# Binding the edge of a beta sheet

An exposed beta strand offers backbone hydrogen bonds, but water already satisfies them. A binder must replace that water while also accommodating the charged, polar and nonpolar side chains around the strand. That is the problem posed by our target, a von Hippel-Lindau disease tumour suppressor beta domain-containing protein from Actinoplanes.

Target sequence, possibly one domain of the protein: MKTRRMMGTAAVGVVVAVIATTQGGASAASAGFSYTGVSPSPCGRALVSQSGDDTKVPLDITNDTAEPIGLAWRDFTGKRSQFRTIAAGDSVETSLTYRKHVWEVTDKAGKCLRLFVINTTATSASIVLN

Starting design, a 90-residue minibinder: MKVKIGNFTFVISKKYDGKPYYKLEIFDKDGNRLDKYRFAKLEHLKELLREIEAGKAGYGFMLILNMLSKEDQKRLLDFIRDSIKRLEKQ

Here is the predicted structure of the unmutated complex.
Amino acid sequence: MKTRRMMGTAAVGVVVAVIATTQGGASAASAGFSYTGVSPSPCGRALVSQSGDDTKVPLDITNDTAEPIGLAWRDFTGKRSQFRTIAAGDSVETSLTYRKHVWEVTDKAGKCLRLFVINTTATSASIVLN
Amino acid sequence: MKVKIGNFTFVISKKYDGKPYYKLEIFDKDGNRLDKYRFAKLEHLKELLREIEAGKAGYGFMLILNMLSKEDQKRLLDFIRDSIKRLEKQ
């Protein structure tokens, strides 16, 4: 029998872990979110959009859940603005945002679920809820 | 379906990605796409129309509406309404 003298690496454990992680294989994932080009932050943070970078970043938000969600921009004073509802299965893309701008995703009642800051290196951004 | 209203162009279309879906796209005077809405169901586009008519459209959409005259807002509502009627017949 040809025995590989490898670390009894968790090859079996890795297989199980790989199976457990295949659903979360995106660029970055957290509890029900997949995203690229943005950085998540907890809702309690006093984040505000930062001016001064004129680089537009197309931002796509997709609602793959069974419930409506909300989307809002946090303005330069940290106030919620441009609130809109995204129905189940719908998506919205906006080209009217920039690097270092802050967006808020909410549940159907308008309660913040997650903040996202558009990365200083982004040329496009995507947020998917599922 | 396509209309130019004020300094914007509005496009409503039916597309397929395994299933039908509906798009509303908004372009500026230079042809840059400002917004794209993808609706999984025609009913969601109908709901947007009802929200606009009730003065309750999402705040971001209201920004574009507020750049239009009252007359042009009516033209937009008519365009959306007519587009929905055409899509219902397909």
């Amino acid at each position: 029998m040809k025995t590989r003298r490898m670390m009894g690496t968790a090859a079996v454990g890795v297989v199980v872990a790989v199976i457990a992680t295949t659903q979360g294989g995106a660029s970055a994932a957290s509890a029900g979110f997949s995203y690229t080009g943005v950085s998540p932050s907890p809702c309690g943070r006093a984040l505000v959009s930062q001016s001064g970078d004129d680089t537009k970043v197309p931002l796509d938000i997709t609602n793959d859940t069974a419930e409506p969600i909300g989307l809002a921009w946090r303005d330069f004073t940290g106030k919620r603005s441009q609130f809109r509802t995204i129905a189940a299965g719908d998506s919205v893309e906006t080209s009217l945002t920039y690097r270092k701008h802050v967006w808020e995703v909410t549940d159907k009642a308008g309660k913040c679920l997650r903040l996202f800051v558009i990365n200083t290196t982004a040329t496009s951004a995507s947020i998917v809820l599922n | 379906m396509k209309v130019k209203i004020g300094n914007f162009t509005f496009v409503i279309s039916k597309k397929y990605d395994g299933k039908p879906y509906y798009k509303l796209e908004i372009f500026d005077k230079d042809g840059n796409r400002l917004d794209k809405y993808r609706f999984a169901k025609l009913e969601h586009l109908k709901e947007l129309l009802r929200e606009i008519e009730a003065g309750k459209a999402g705040y971001g959409f209201m920004l574009i509406l507020n750049m239009l005259s009252k007359e042009d807002q009516k033209r937009l509502l008519d365009f959306i309404r007519d587009s929905i009627k055409r899509l219902e017949k397909q």

All structures and binding outcomes here come from computation, not measurement.

In the starting model, binder strand 4 (residues 34 to 39) pairs with the target stretch from S91 to S95. Binder helix 1 reaches target A87 and D90, and helix 2 meets target Q82. Swaps always refer to the binder, and each variant is compared with the baseline, the best design so far.

## 1. K36S/F39W/A40P

On strand 4, K36 pairs its backbone with target E93 and rests against it, while F39 lies on target D90. In the following loop, A40 touches target G89 and has a backbone hydrogen bond to D90.

These swaps likely make a far looser binder. No reliable pose emerges, so contacts cannot explain the loss. Proline's restricted backbone and tryptophan's bulk are both suspects.

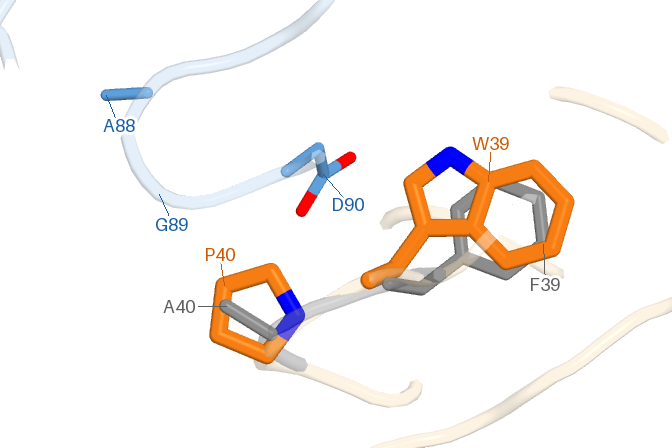
A40P and F39W laid onto the earlier pose near target A88, G89 and D90, with old side chains gray, new ones orange and target residues blue. These views use one predicted model apiece and draw its polar contacts as dashes; the description keeps to bonds found in a majority of the models.

## 2. R33S/Y37F/L63Y

Loop residue R33 has a salt bridge with target E93 and a backbone hydrogen bond to S95. Y37, on strand 4, covers target V92, and L63, on helix 2, meets target Q82.

This variant probably binds about as well as the baseline, and is not kept. S33 only grazes target S95, F37 still covers V92, and Y63 reaches target L96. The salt bridge and the Y37 hydroxyl seem dispensable, unless Y63 compensates.

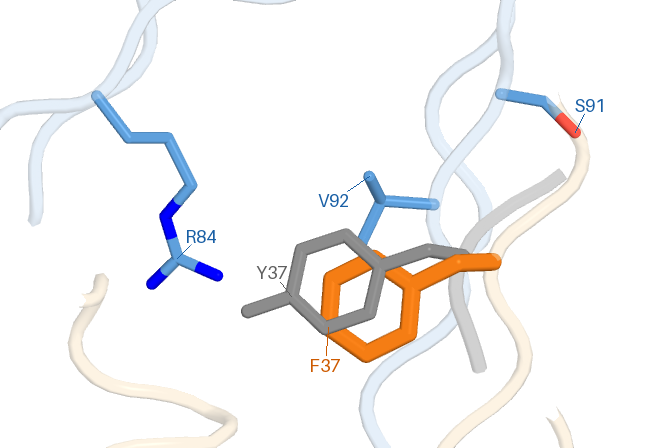
Y37F beside target R84, S91 and V92.

## 3. G58P/Y59E

Loop residue G58 brushes target F83 and R84, and Y59, on helix 2, leans on target Q82.

The pair is predicted to reduce affinity. The pose shifts, with E59 still against target Q82 and P58 making no lasting contact. Proline may distort the approach to helix 2, or the new charge may be poorly placed.

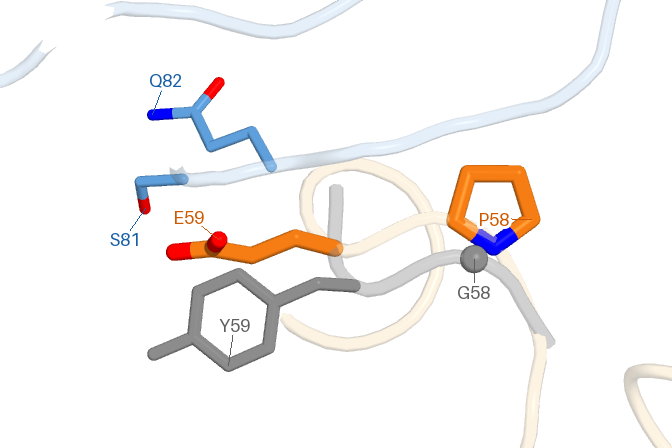
Y59E and G58P near target S81 and Q82, with the old binder laid onto the new pose.

## 4. R33H/L34S

R33 bridges to target E93, and L34, on strand 4, pairs its backbone with target S95.

With these swaps, binding would probably be compromised. In a shifted pose, H33 hardly reaches target S95, S34 has a backbone hydrogen bond to it, and binder K36 takes over the E93 salt bridge. Serine may support this end of the strand less well than leucine.

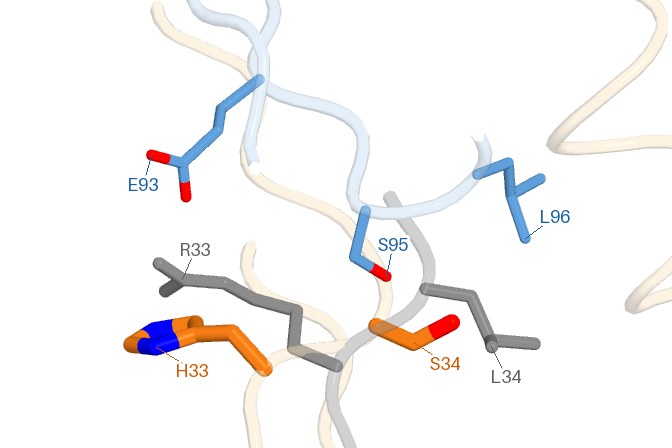
L34S and R33H beside target E93, S95 and L96.

## 5. L34Y/D35R/F39N

Along strand 4, L34 pairs with target S95, D35 hydrogen-bonds to target T94, and F39 lies against target D90.

The predicted consequence is a large loss of binding. The model finds no dependable placement, leaving the cause open. Reversing the charge at 35 or putting a small polar group at 39 could each be costly.

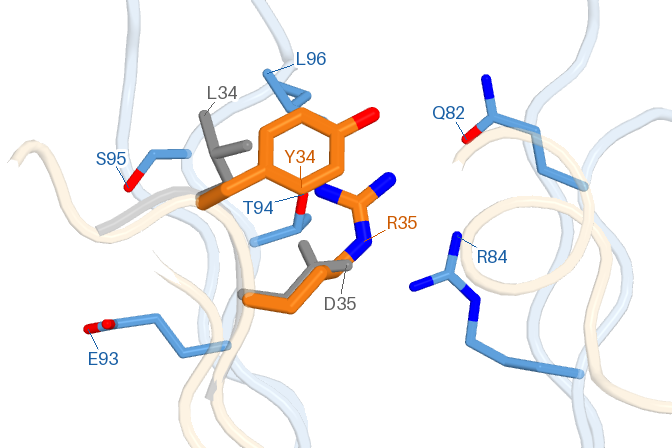
D35R and L34Y laid onto the earlier pose near target Q82, R84 and E93 to L96.

## 6. K36I/Y37K/R38K

In the middle of strand 4, K36 and R38 pair with the backbone of target E93 and S91, and Y37 covers target V92.

The result is likely a much looser binder, with no trustworthy pose to inspect. By inference, lysine is a poor substitute for a ring over valine, and isoleucine removes a positive charge beside acidic target E93.

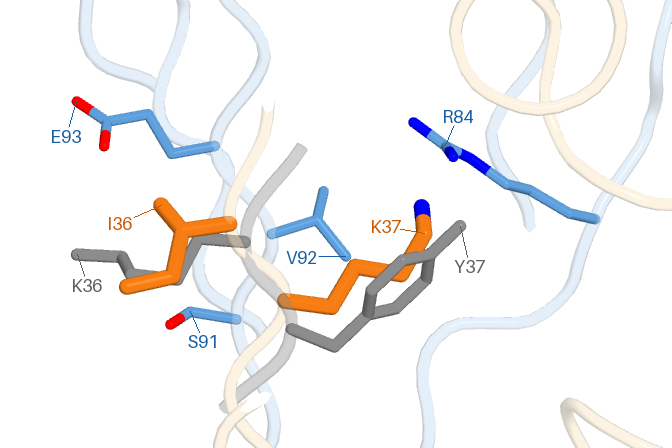
K36I and Y37K with target R84, S91, V92 and E93.

## 7. L34V/F39M

These positions bracket strand 4, with L34 paired to target S95 and F39 resting on target D90.

Carrying both swaps, the binder is probably neither stronger nor weaker, and the baseline stands. V34 keeps the pairing and touches target L96, M39 still rests on D90, and binder D35 loses its bond to target T94. Position 39 apparently does not need a ring.

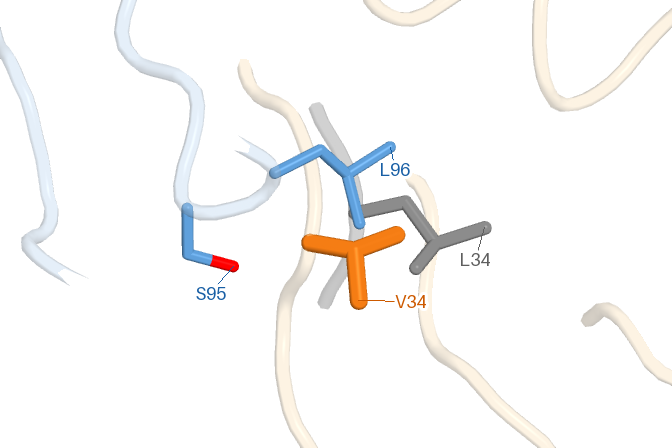
L34V beside target S95 and L96.

## 8. R33N/K36F

R33 and K36 both engage target E93, the first by a salt bridge and the second by backbone pairing and packing.

The prediction classes this pair as strongly affinity-reducing, and gives no settled pose. Two positive charges leave an acidic neighbourhood together. Since variant 2 tolerates losing R33, suspicion falls more on K36F or on the combination.

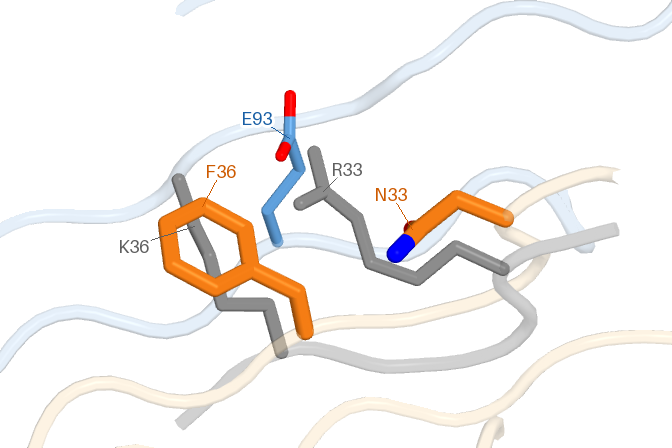
K36F and R33N with target E93.

## 9. R33H/R38D

R33 contacts target E93 and S95, while R38 shares backbone hydrogen bonding with target S91.

If these swaps were made, binding would probably be badly compromised. The pose shifts and the salt bridge from 33 disappears, although D38 still pairs with target S91. A carboxylate at 38 may be repelled by a target face bearing D60, D90 and E93.

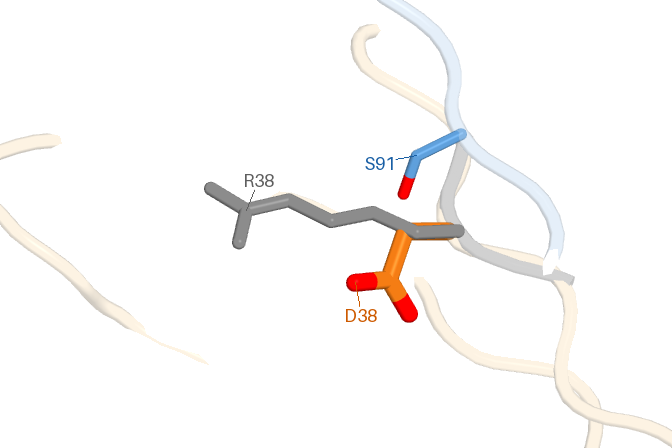
R38D beside target S91, with the old binder laid onto the new pose.

## 10. G58S/Y59F

Where the loop enters helix 2, G58 skims target F83 and R84, and Y59 sits against target Q82.

The computed effect on binding is negligible, so neither swap is kept. S58 makes the same light contacts, and F59 only brushes target Q82, F83 and R84. Tyrosine's packing here seems to contribute little.

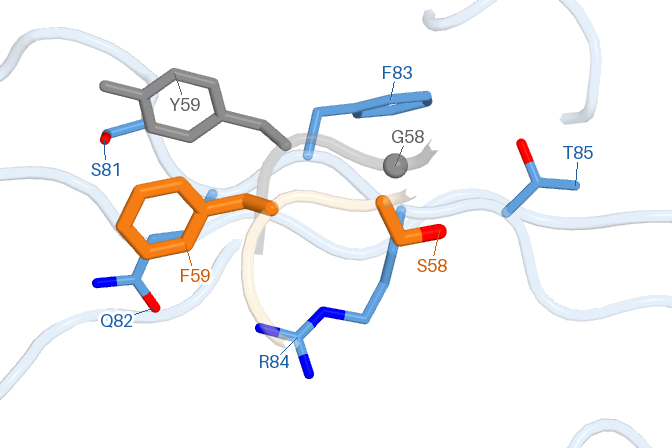
Y59F and G58S beside target S81 to T85.

## 11. R33M/H44L

R33 supplies a salt bridge to target E93. H44, on helix 1, lies against target A87 and D90 and hydrogen-bonds to the latter.

These swaps likely loosen binding greatly, and no convincing pose remains. Leucine's side chain cannot hydrogen-bond to a carboxylate, which makes H44L a plausible culprit, although it is not tested alone.

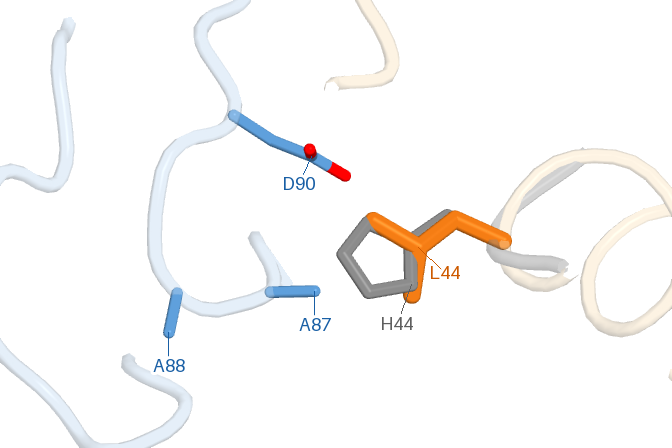
H44L laid onto the earlier pose near target A87, A88 and D90.

## 12. A40G/G58S

Both positions lie in loops. A40 touches target G89 and bonds to D90, while G58 grazes target F83 and R84.

This variant is probably a weaker binder than the baseline. G40 keeps the backbone hydrogen bond but loses the packing on target G89, and S58 settles against target R84. As variant 10 tolerates G58S, the lost methyl group and added flexibility at 40 are the likelier cause.

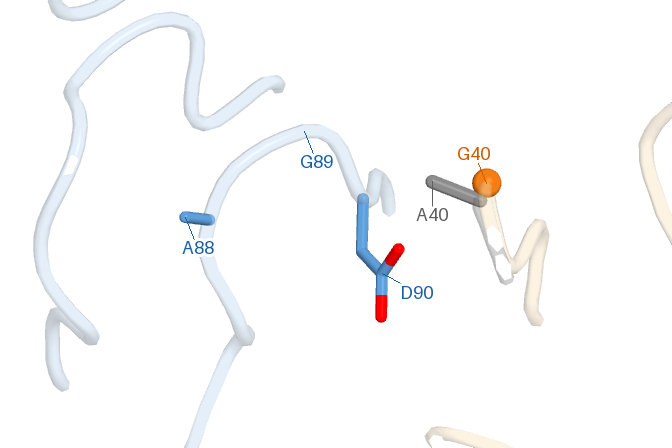
A40G beside target A88, G89 and D90.

## 13. L34H/F39L

L34 pairs with target S95 at one end of strand 4, and F39 meets target D90 at the other.

The pair is predicted to be affinity-neutral, so the starting design remains the baseline. H34 keeps the pairing and reaches target L96, and L39 stays on D90. Binder K36 gains a salt bridge with target D60, while D35 loses its bond to target T94. These changes may roughly cancel.

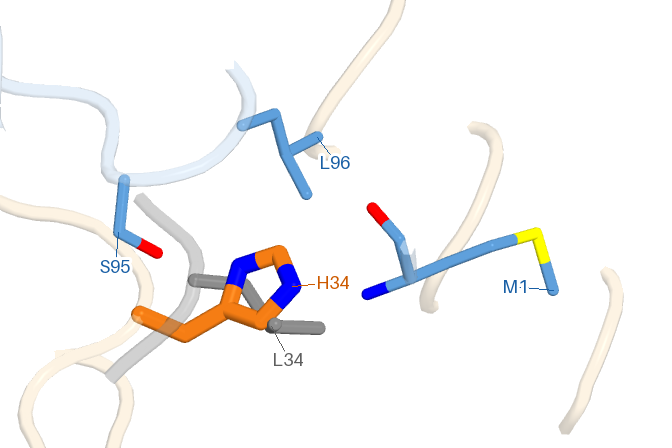
L34H beside target M1, S95 and L96.

## 14. K36R/F39M

K36 lies against target E93 and pairs with its backbone, and F39 rests on target D90.

With these swaps, binding would probably improve, and both enter the baseline. R36 keeps the old contacts and adds a salt bridge with target D60 and a hydrogen bond to target S91. M39 packs as phenylalanine does and also appears in neutral variant 7. The gain therefore plausibly comes from arginine, whose long reach and broad guanidinium group can serve several partners.

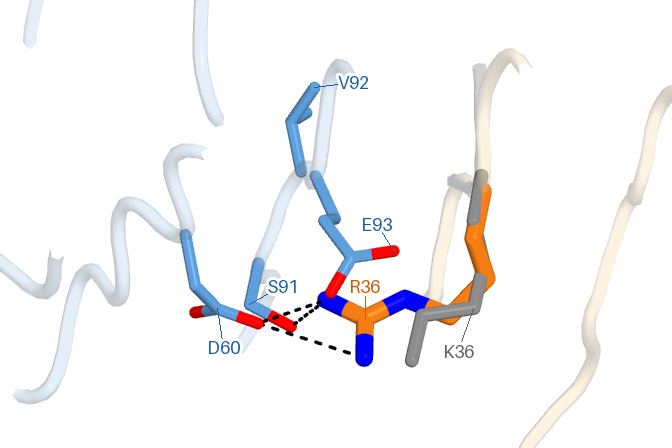
K36R beside target D60, S91, V92 and E93.

## 15. R36I/R38Y

R36 now links target D60, S91 and E93, and R38 pairs with the backbone of target S91.

The modelled consequence is a large loss of binding. The binder adopts a different pose, with I36 making a backbone hydrogen bond to target Q82 and Y38 lying among target W73, F76, Y98 and H101. These aromatic contacts apparently cannot replace the original strand pairing and its positive charges.

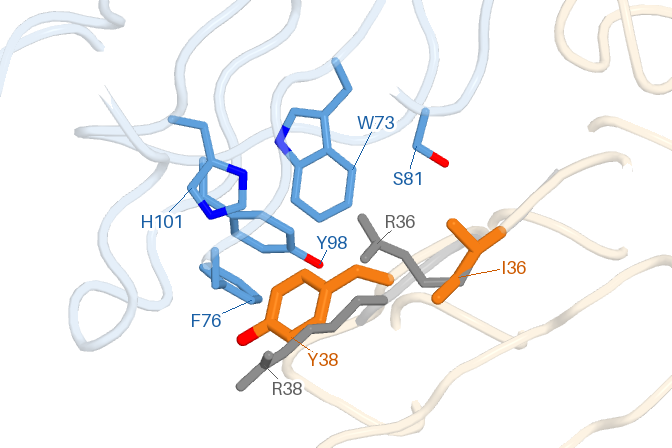
R36I and R38Y near target W73, F76, S81, Y98 and H101, with the old binder laid onto the new pose.

## 16. R33D/A40G

In the loops flanking strand 4, R33 bridges to target E93 and A40 has a backbone hydrogen bond to target D90.

The pair likely makes a far looser binder. D33 scarcely touches target S95, while G40 keeps its bond. Binder R36 leaves target D60 and S91 for a salt bridge with E93, and binder D35 and Y59 gain packing on target T94 and W73. An acid near E93 may upset the charge network, compounding any cost of glycine.

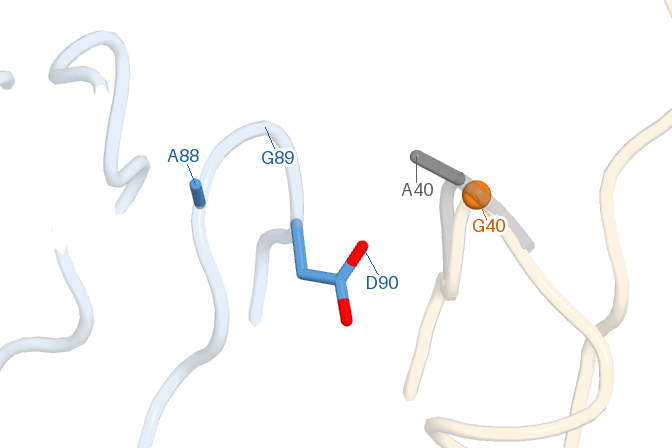
A40G with target A88, G89 and D90.

## 17. D35M/R38K

On strand 4, D35 hydrogen-bonds to target T94 and R38 pairs with target S91.

Carrying these swaps, the design is probably a far stronger binder, and it becomes the baseline. M35 packs against target T94, and K38 preserves both pairing and charge. Elsewhere, binder E51 gains a salt bridge with target R84, Y59 meets target W73, and I64 meets target L96. Methionine is cheaper to bury than aspartate and may let the helices settle closer, though R38K could share the credit.

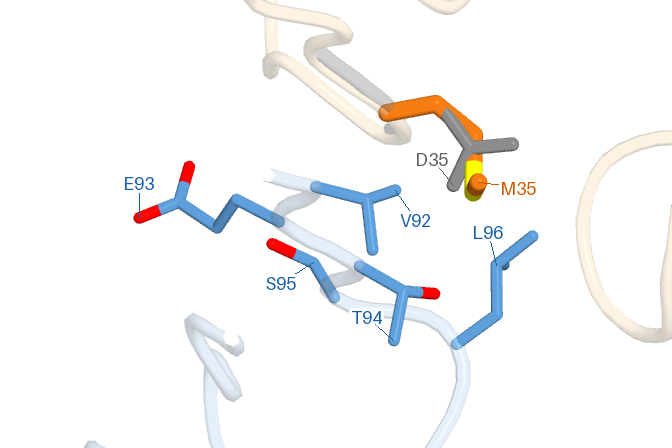
D35M beside target V92 to L96.

## 18. R36Y/E51N

R36 engages target D60, S91 and E93. E51, on helix 1, lies against target R84 and forms a salt bridge with it.

These swaps are predicted to reduce affinity. Y36 retains only the contacts with target E93, and N51 just grazes target T85. Losing both salt bridges is the likely reason, though their shares cannot be separated.

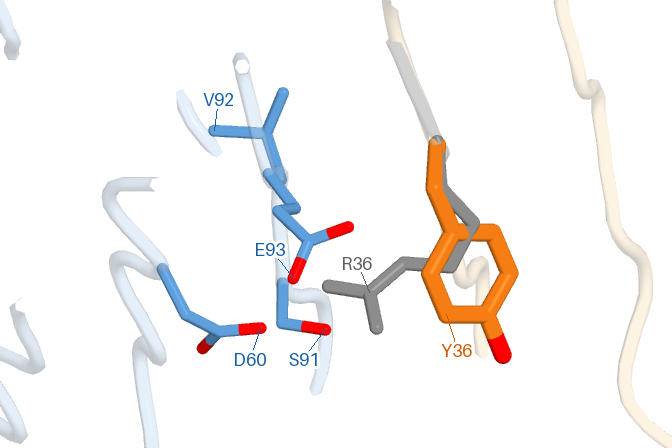
R36Y beside target D60, S91, V92 and E93.

## 19. A40I/L48F/Y59D

A40 touches target G89 and bonds to D90. L48, on helix 1, hardly reaches target R84, and Y59 rests against target W73, Q82 and W103.

The predicted consequence is a gain in binding, and all three swaps are kept. I40 preserves alanine's contacts, F48 lies against target R84, and D59 hydrogen-bonds to target S81 and pairs with the Q82 backbone. Binder M35 gains target F83, while binder M62 and I64 lose their packing on target Q82 and L96. A ring against arginine and the new hydrogen bonds may outweigh the lost packing, but no swap is isolated.

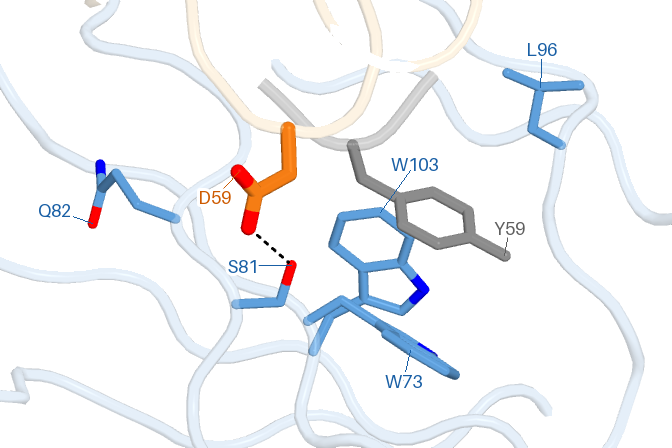
Y59D beside target W73, S81, Q82, L96 and W103.

## What this target wants from a binder

The best design overall is variant 19, which carries D35M/K36R/R38K/F39M/A40I/L48F/Y59D and is predicted to bind far better than the start.

Final sequence: MKVKIGNFTFVISKKYDGKPYYKLEIFDKDGNRLMRYKMIKLEHLKEFLREIEAGKAGDGFMLILNMLSKEDQKRLLDFIRDSIKRLEKQ

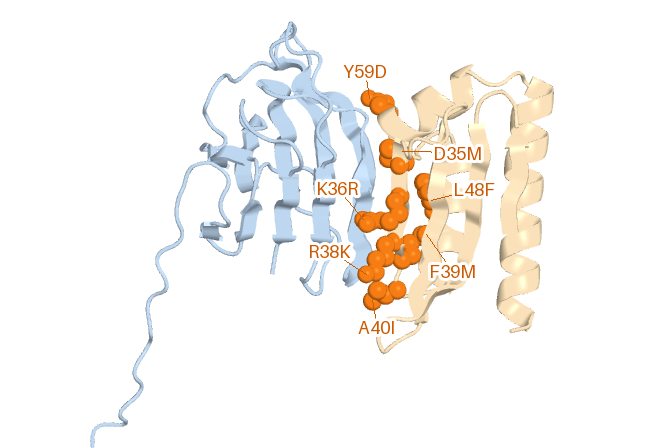
The final complex, with the target pale blue, the binder pale orange and side chains that differ from the start as orange spheres.

The predictions favor a strand whose positions 34, 36 and 38 pair with the backbone of target S95, E93 and S91. Arginine suits 36, where it reaches target D60 and S91, and 38 does best with a positive charge. The alternating positions favor nonpolar surface: methionine at 35 against target F83, T94 and L96, an aromatic ring at 37 over target V92, and methionine, leucine or phenylalanine at 39. Position 34 accepts leucine, valine or histidine.

Around the strand, the models favor alanine or isoleucine at 40 against target G89, histidine at 44 bonding to target D90, and phenylalanine at 48 with glutamate at 51 around target R84. Position 59 can hold an aromatic residue or, alongside I40 and F48, an aspartate that bonds to target S81. Arginine at 33 complements target E93, although serine is tolerated in one combination.

The predictions disfavor acids at 33 or 38, uncharged residues at 36, glycine or proline at 40, and leucine at 44. Each of these warnings comes from swaps made in combination, so the firmest is the one that recurs most: keep a positive charge at binder position 36.